# Interface changes in a nanobody designed against a NifU domain protein

The starting design was a 120-residue nanobody modelled against a NifU N-terminal domain-containing protein from Gemmatimonadota, a member of a family involved in iron–sulfur cluster assembly.

Target sequence: MSTPYGPIVIEHFRHPHNQGALPNATISQEGANPLCGDRVRIQLLLDGDVVRDARFTANACAICVASASMLTDLVRNAPLDEVETLLVDDILRSLDARIPQMRMNCIRLPLTVMHAAVHLHRRAMEEGA

Starting nanobody sequence: QVQLQESGGGLVQPGGSLRLSCAASGSILRLDFMGWYRQAPGKQREQVATISLDGTVIYADSVKGRFTISRDNAKNTVYLQMNSLKPEDTAVYYCNAHRGRYGGKSYDSWGQGTQVTVSS

Folding the sequences together gives this model.
């Protein structure tokens, strides 16, 4: 049976990049989609406002893992301002993927968690300053 | 402009339950995150529960397993079911709605707050 997913998607779910815990992460945020049960934790190590390292752990479907794998590649060495403006379409283009609408929440989950993590981090810094 | 109206606060005994609601009205084209923050006397405001437009949920560690956030996008309403309440949960609870930067300027809107008091 041919897969609808190209070789980049397959590489990222078979051999996920950046999967694992990140000790001393500056940002660590878990989020979940309660409808499907997927859960992902995004961890970032910041140097100033630049992402020096990015890791993830997940209990999630293969599409979610591939998305988190690509997303963490995309944000390494990026400033937080660029992270905040990433779109799901950026992930899809980087994976060279067409994903059925019913599976799009699998793609979105890591990005949504990362956006929330950065937003909550900035909010906490403002409240503490 | 976006207006947020909270309801459902009150006085409850430890172990009890409350359900908070927050209805959003006005020009709400896209609210990427809605959720709840709380502020106890003498403490900084802290995030409690957040839900995204796509249904992703994020909880503070202190409330995981006890609180459940949900969202009815058709009604632009977010709910917080609070179970197994403890005196430490006593605070003013604020609804928040946030639009992210990738659709233009980011915006936050805040409700007026609703008091939750957990005491014997």
């Amino acid at each position: 049976m041919s897969t609808p997913y190209g070789p980049i998607v397959i590489e990222h779910f078979r051999h996920p990049h950046n999967q694992g815990a990140l000790p001393n992460a500056t940002i660590s945020q878990e989020g979940a989609n309660p409808l499907c049960g997927d859960r992902v934790r995004i961890q970032l190590l910041l140097d100033g406002d630049v992402v020096r390292d990015a890791r993830f752990t997940a209990n999630a479907c293969a599409i979610c893992v591939a998305s988190a794998s690509m997303l963490t590649d995309l944000v390494r060495n990026a400033p937080l301002d660029e992270v905040e403006t990433l779109l799901v379409d950026d992930i899809l283009r980087s994976l060279d993927a067409r994903i059925p609408q019913m599976r799009m929440n699998c793609i979105r989950l890591p990005l949504t968690v990362m956006h929330a993590a950065v937003h909550l981090h900035r909010r906490a810094m403002e409240e503490g300053a | 402009q976006v207006q947020l109206q909270e309801s459902g606060g009150g006085l409850v005994q430890p172990g009890g339950s409350l359900r908070l609601s927050c209805a959003a009205s006005g020009s709400i084209l896209r609210l990427d995150f809605m959720g709840w923050y709380r502020q106890a006397p003498g403490k900084q405001r802290e995030q409690v529960a957040t839900i995204s437009l796509d249904g992703t949920v994020i909880y503070a560690d202190s409330v995981k397993g006890r609180f459940t956030i949900s969202r009815d996008n058709a009604k632009n309403t977010v709910y917080l079911q609070m179970n197994s309440l403890k005196p430490e949960d006593t605070a003013v609870y604020y609804c928040n709605a946030h639009r992210g930067r990738y659709g233009g300027k980011s915006y936050d809107s805040w409700g007026q707050g609703t008091q939750v008091t957990v005491s014997s």

Residues are numbered sequentially along each chain, not by an antibody scheme. The nanobody lay along the target helix spanning Arg108 to Arg123, meeting it with all three CDRs and part of its framework. Its CDR2 also reached the target strand around Ala32, while CDR3 extended to the patch from Asp81 to Leu87. All structures and binding effects described here were computed, and none is an experimental finding.

Each mutant was compared with the parent sequence, meaning the best design at that point, initially the starting one.

## 1. Serine 52 to arginine and tyrosine 102 to phenylalanine

Changing serine 52 to arginine and tyrosine 102 to phenylalanine had a strongly negative predicted effect. Ser52 in CDR2 had grazed target Thr112, and Tyr102 in CDR3 had rested against target Thr85, Leu87 and His115. The mutant could not be placed reliably, so its contacts offered no explanation.

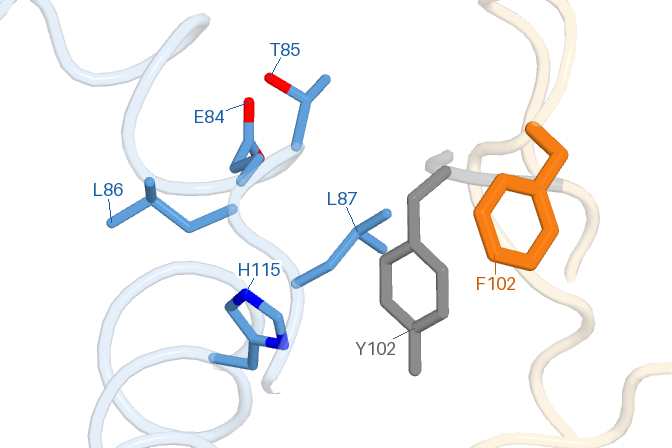
Tyrosine 102 (gray) to phenylalanine (orange), overlaid on the parent's pose, with target Glu84 to Leu87 and His115 in blue. Throughout, dashed lines are the polar contacts of just the one model drawn; some don't hold up in repeat predictions, and the text doesn't count them.

## 2. Tyrosine 102 to asparagine

Tyrosine 102 to asparagine left predicted binding essentially unchanged. The small amide only brushed target Leu87, suggesting that the aromatic ring's packing had contributed little net benefit. The parent sequence was retained.

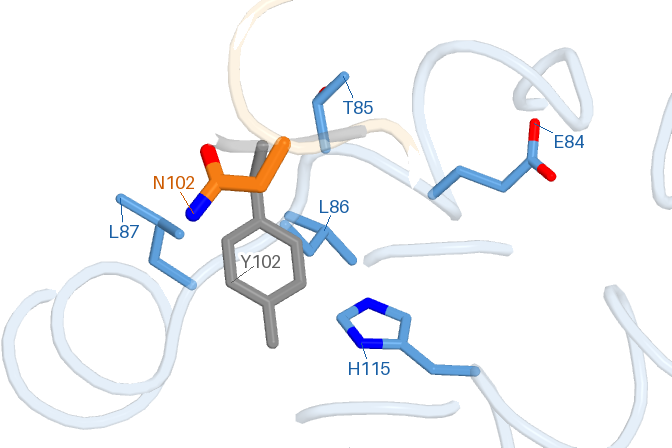
Tyrosine 102 to asparagine, with target Thr85, Leu87 and His115.

## 3. Histidine 98 to lysine

Histidine 98 to lysine, in CDR3, was predicted to diminish binding sharply. Lysine still lay against target His119, but binder Phe33 lost target Thr112, and binder Arg101 lost its salt bridge to target Asp81. A flexible cation may have been a poor substitute for a ring beside this arginine-bearing helix.

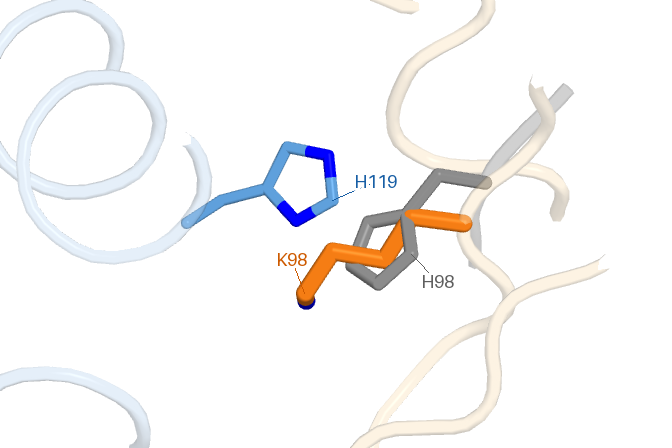
Histidine 98 to lysine, with target His119.

## 4. Tyrosine 102 to asparagine and aspartate 108 to glutamine

Combining tyrosine 102 to asparagine with aspartate 108 to glutamine came out about level in the prediction, and neither was kept. Asn102 met target Leu87 and hydrogen-bonded to the backbone of Leu86. Binder Gln108, also in CDR3, gave up the salt bridge to target Arg123, which was apparently dispensable or compensated for.

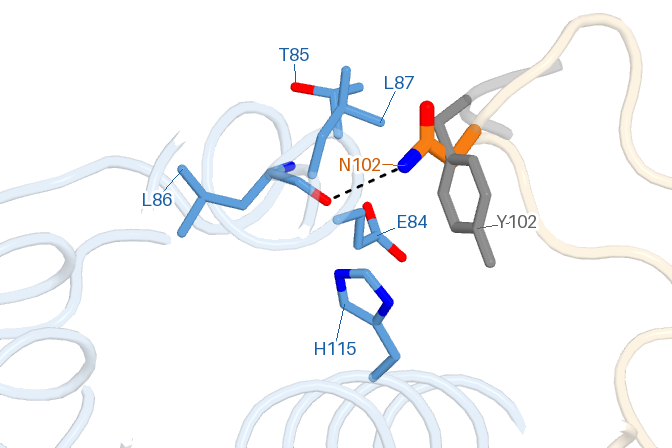
Tyrosine 102 to asparagine in the double mutant, with target Leu86, Leu87 and His115.

## 5. Aspartate 54 to glycine

With aspartate 54 changed to glycine, the mutant came out far behind in the prediction. This CDR2 aspartate had leaned on target Arg108 and hydrogen-bonded to Thr112, whereas glycine merely skimmed target Asn105. The change probably removed an anchor, a carboxylate well suited to a hydroxyl with a positive charge nearby.

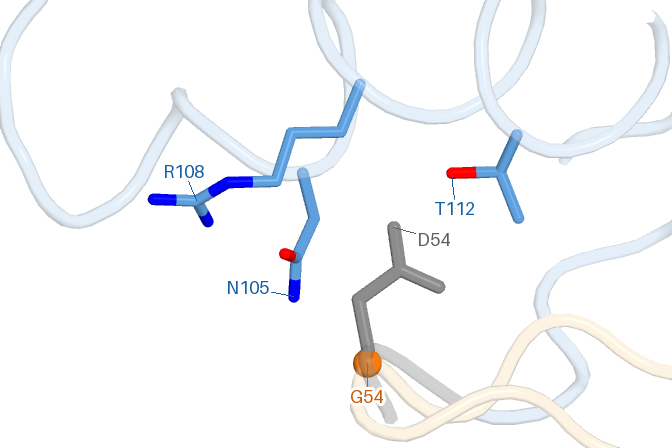
Aspartate 54 to glycine, with target Asn105, Arg108 and Thr112.

## 6. Glycine 55 to glutamine and valine 57 to proline

The predicted effect of glycine 55 to glutamine with valine 57 to proline was strongly negative. Position 55 remained marginal to the interface. Val57 had touched target Ala32 and Pro34 and formed a backbone hydrogen bond with Ala32; proline, which lacks an amide hydrogen, kept only the Pro34 contact. That loss was a plausible cause, although the changes were not separated.

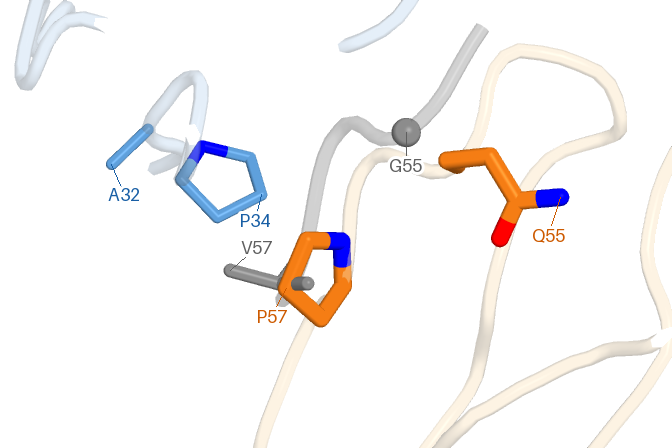
Valine 57 to proline and glycine 55 to glutamine, with target Ala32 and Pro34.

## 7. Phenylalanine 33 to proline and aspartate 108 to asparagine

Together, phenylalanine 33 to proline and aspartate 108 to asparagine greatly diminished predicted binding. Phe33 in CDR1 had covered target Thr112, His115 and Ala116, but proline made no lasting contact. Binder Asn108 held target Arg123 by a hydrogen bond instead of a salt bridge, and binder Arg101 lost its acidic partners. Since mutant 4 had tolerated a neutral residue at 108, the proline was the likelier cause.

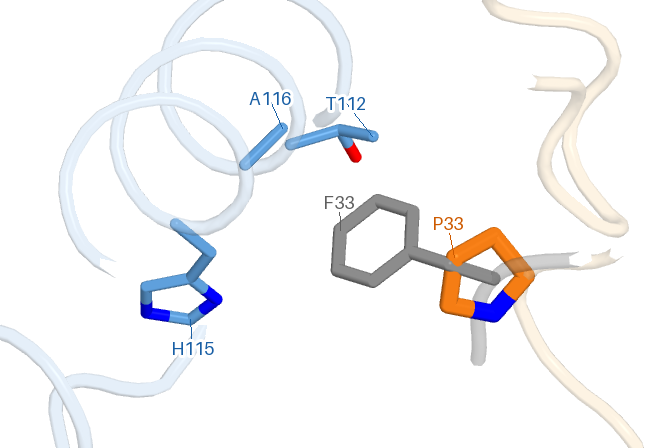
Phenylalanine 33 to proline, with target Thr112, His115 and Ala116.

## 8. Aspartate 54 to glutamine and arginine 101 to serine

Aspartate 54 to glutamine, paired with arginine 101 to serine, fell far behind in the prediction. Gln54 still reached target Arg108 but lost the hydrogen bond to Thr112. In CDR3, the short, neutral Ser101 could not replace arginine's salt bridges to target Asp81 and Glu84. Either loss could have been responsible.

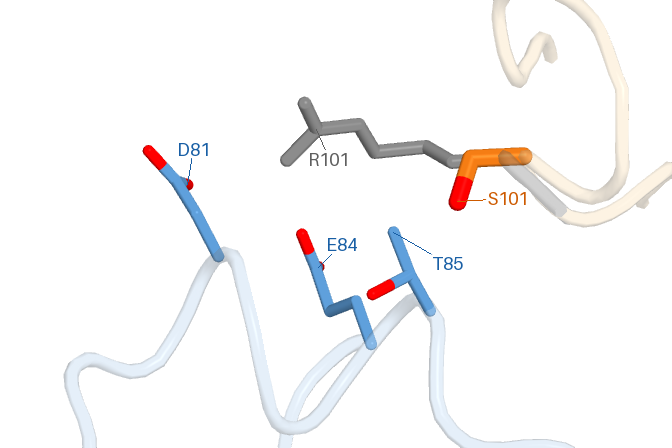
Arginine 101 to serine, with target Asp81, Glu84 and Thr85.

## 9. Serine 52 to aspartate

For serine 52 to aspartate, the predicted effect was large and negative. Both residues only grazed target Thr112, but binder Asp54 lost its hydrogen bond there, and binder Phe33 left target His115 and Ala116. A larger, charged residue seemed to disturb its neighbours, a reading also consistent with the arginine in mutant 1.

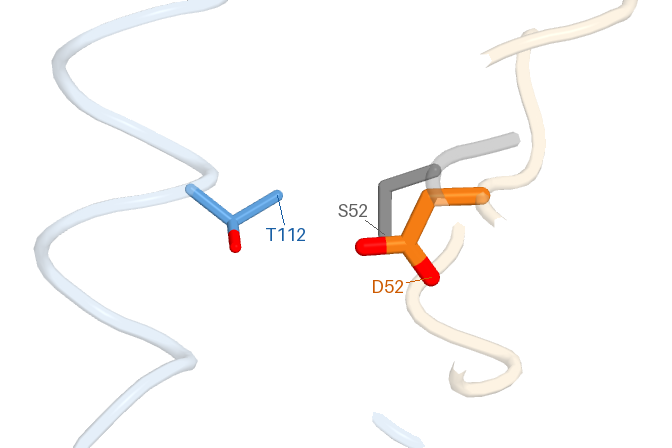
Serine 52 to aspartate, with target Thr112.

## 10. Aspartate 54 to serine

Aspartate 54 to serine was predicted to diminish binding. Serine made only glancing contact with target Asn105, Arg108 and Thr112, without the hydrogen bond. It cost less than glycine had, but a hydroxyl apparently could not match the carboxylate's reach or charge.

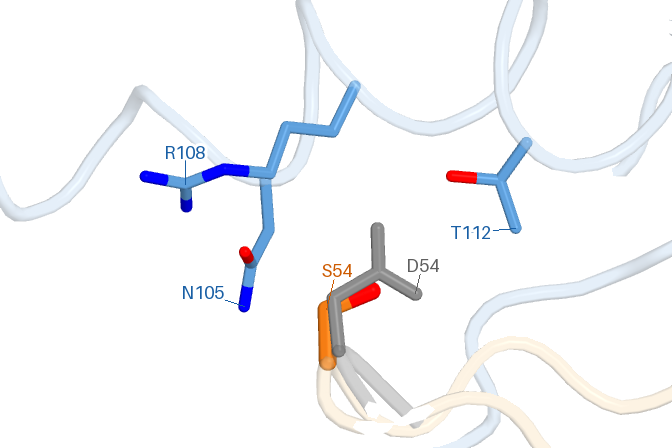
Aspartate 54 to serine, with target Asn105, Arg108 and Thr112.

## 11. Tyrosine 102 to arginine

Tyrosine 102 to arginine was predicted to boost binding, and this mutant became the parent sequence. Arginine abandoned tyrosine's packing and found no stable partner. Elsewhere, binder Arg45 gained a salt bridge to target Glu127, binder Asn96 gained a hydrogen bond to target Arg123, and binder Phe33 exchanged target Thr112 for His119. The benefit may have come from this resettling along the helix. Removing the ring was not enough to explain it, because asparagine had been neutral.

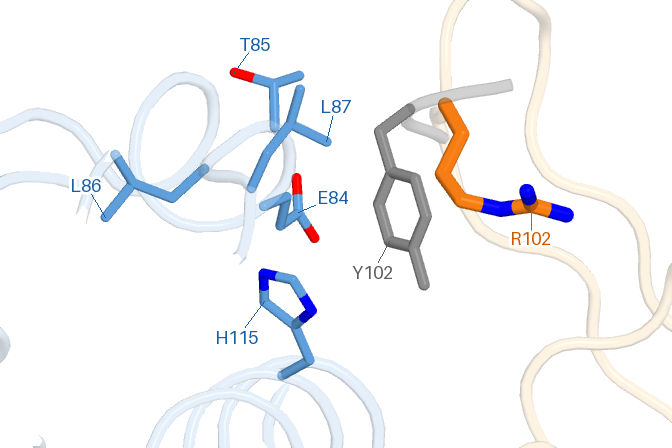
Tyrosine 102 to arginine, with target Glu84, Thr85, Leu87 and His115.

## 12. Histidine 98 to tyrosine

Changing histidine 98 to tyrosine made no appreciable difference to the prediction and was not carried forward. In the new parent sequence, His98 both touched and hydrogen-bonded to target His119; tyrosine kept only the packing. Set beside the lysine result, this suggested that a largely uncharged ring mattered more than the hydrogen bond.

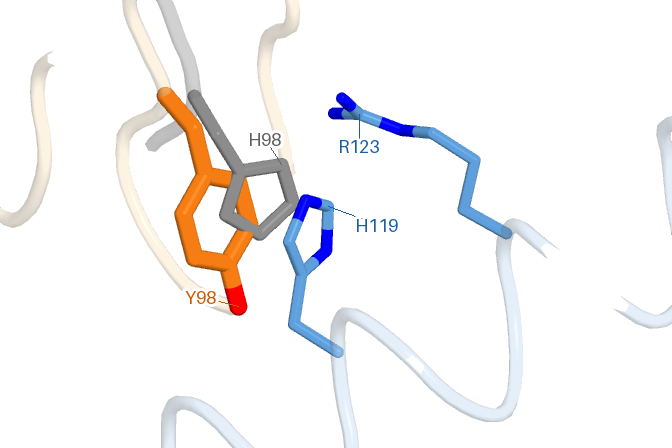
Histidine 98 to tyrosine, with target His119 and Arg123.

## 13. Phenylalanine 33 to histidine and valine 57 to proline

The mutant carrying phenylalanine 33 to histidine and valine 57 to proline came out far behind in the prediction. No dependable pose emerged. In the parent sequence, Phe33 had covered target His115, Ala116 and His119, while Val57 held the backbone of target Ala32. A more polar ring, the proline or both might have undermined these attachments.

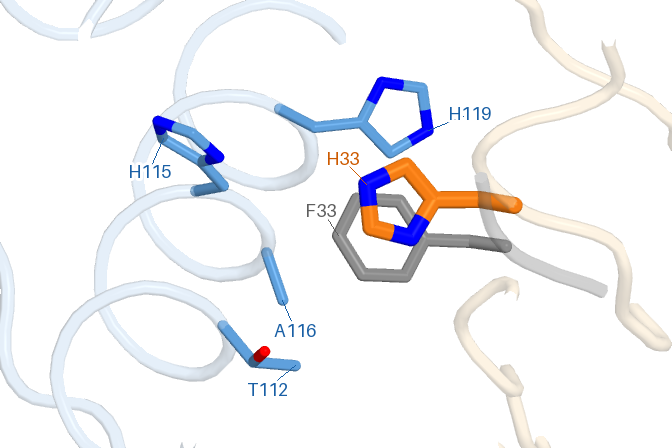
Phenylalanine 33 to histidine, with target Thr112, His115, Ala116 and His119.

## 14. Lysine 105 to tyrosine

Lysine 105 to tyrosine, in CDR3, had a negative predicted effect. Neither residue engaged the target persistently, so the cost was presumably indirect. In the framework, Arg45 lost its salt bridge to target Glu127, and Tyr37 lost a hydrogen bond to target Arg123 while gaining contact with Leu120.

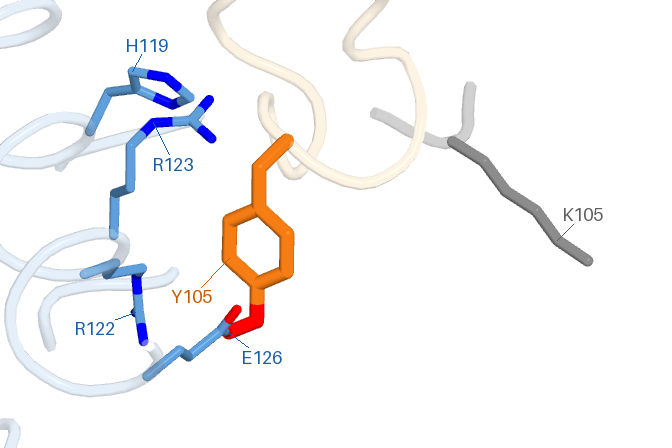
Lysine 105 to tyrosine, with the parent overlaid on the new pose and target His119, Arg122, Arg123 and Glu126 drawn.

## 15. Leucine 53 to serine and glycine 103 to tyrosine

Leucine 53 to serine with glycine 103 to tyrosine came out ahead in the prediction, and both entered the parent sequence. Neither position, in CDR2 and CDR3 respectively, made sustained target contact before or after. The contacts did not explain the gain, and neither change could be credited alone.

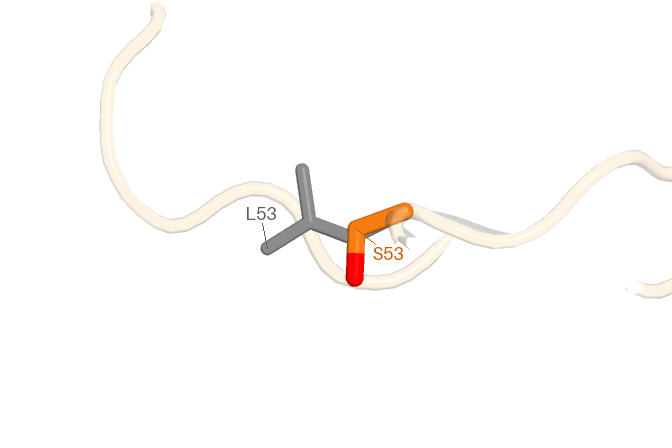
Leucine 53 to serine, with no target residue near enough to be drawn.

## 16. Valine 57 to glycine

Valine 57 to glycine was predicted to diminish binding severely. The backbone hydrogen bond to target Ala32 survived, but packing against Ala32 and Pro34 disappeared, as did the salt bridge from binder Arg45 to target Glu127. The backbone bond thus seemed insufficient without valine's branched, strand-favoring side chain.

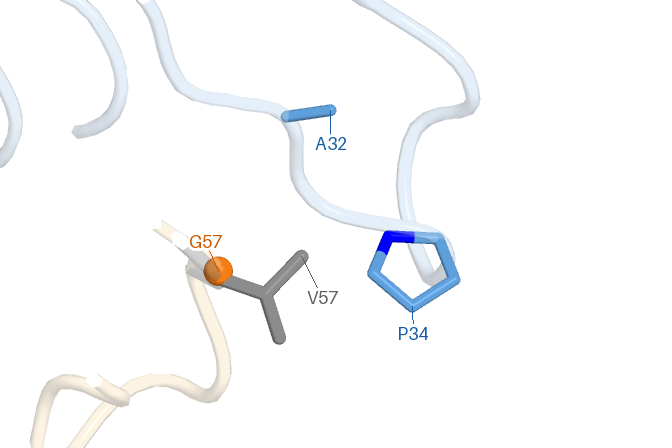
Valine 57 to glycine, with target Ala32 and Pro34.

## The resulting design and the target's preferences

The best design was mutant 15, which carried leucine 53 to serine, tyrosine 102 to arginine and glycine 103 to tyrosine. It came out far ahead of the starting design in the prediction, with a confidently modelled interface.

Final nanobody sequence: QVQLQESGGGLVQPGGSLRLSCAASGSILRLDFMGWYRQAPGKQREQVATISSDGTVIYADSVKGRFTISRDNAKNTVYLQMNSLKPEDTAVYYCNAHRGRRYGKSYDSWGQGTQVTVSS

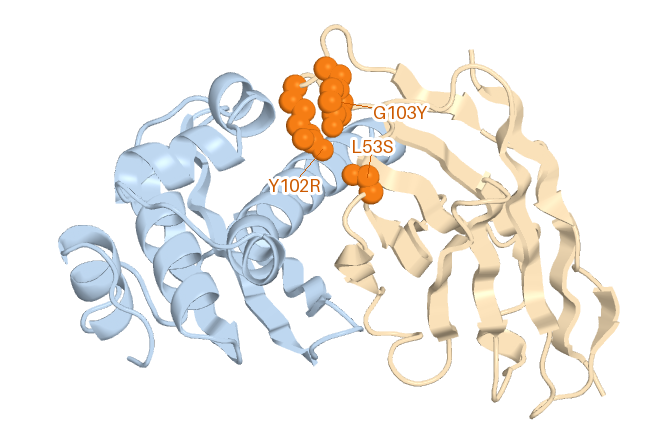
The final complex, with the target in pale blue, the binder in pale orange and side chains that differ from the start as orange spheres.

Along the target helix, the predictions favored a binder with aspartate at 54 for target Arg108 and Thr112, and a ring at 98 for target His119. At the target strand, they favored valine at 57, offering both a backbone hydrogen bond and nonpolar packing. Phenylalanine at 33 against the helix and arginine at 101 against target Asp81 and Glu84 also appeared preferred, although both were changed only in double mutants. The salt bridge from binder Arg45 to target Glu127 accompanied the better designs, whereas the charge at binder position 108 seemed less critical.

The predictions disfavored a larger, charged residue at 52, shortening of 54 or 57, lysine at 98, tyrosine at 105, and every combination containing proline at 33 or 57. They favored keeping the central contacts intact and varying nearby loop positions, since Ser53, Arg102 and Tyr103 all arrived in improved designs without steadily touching the target themselves.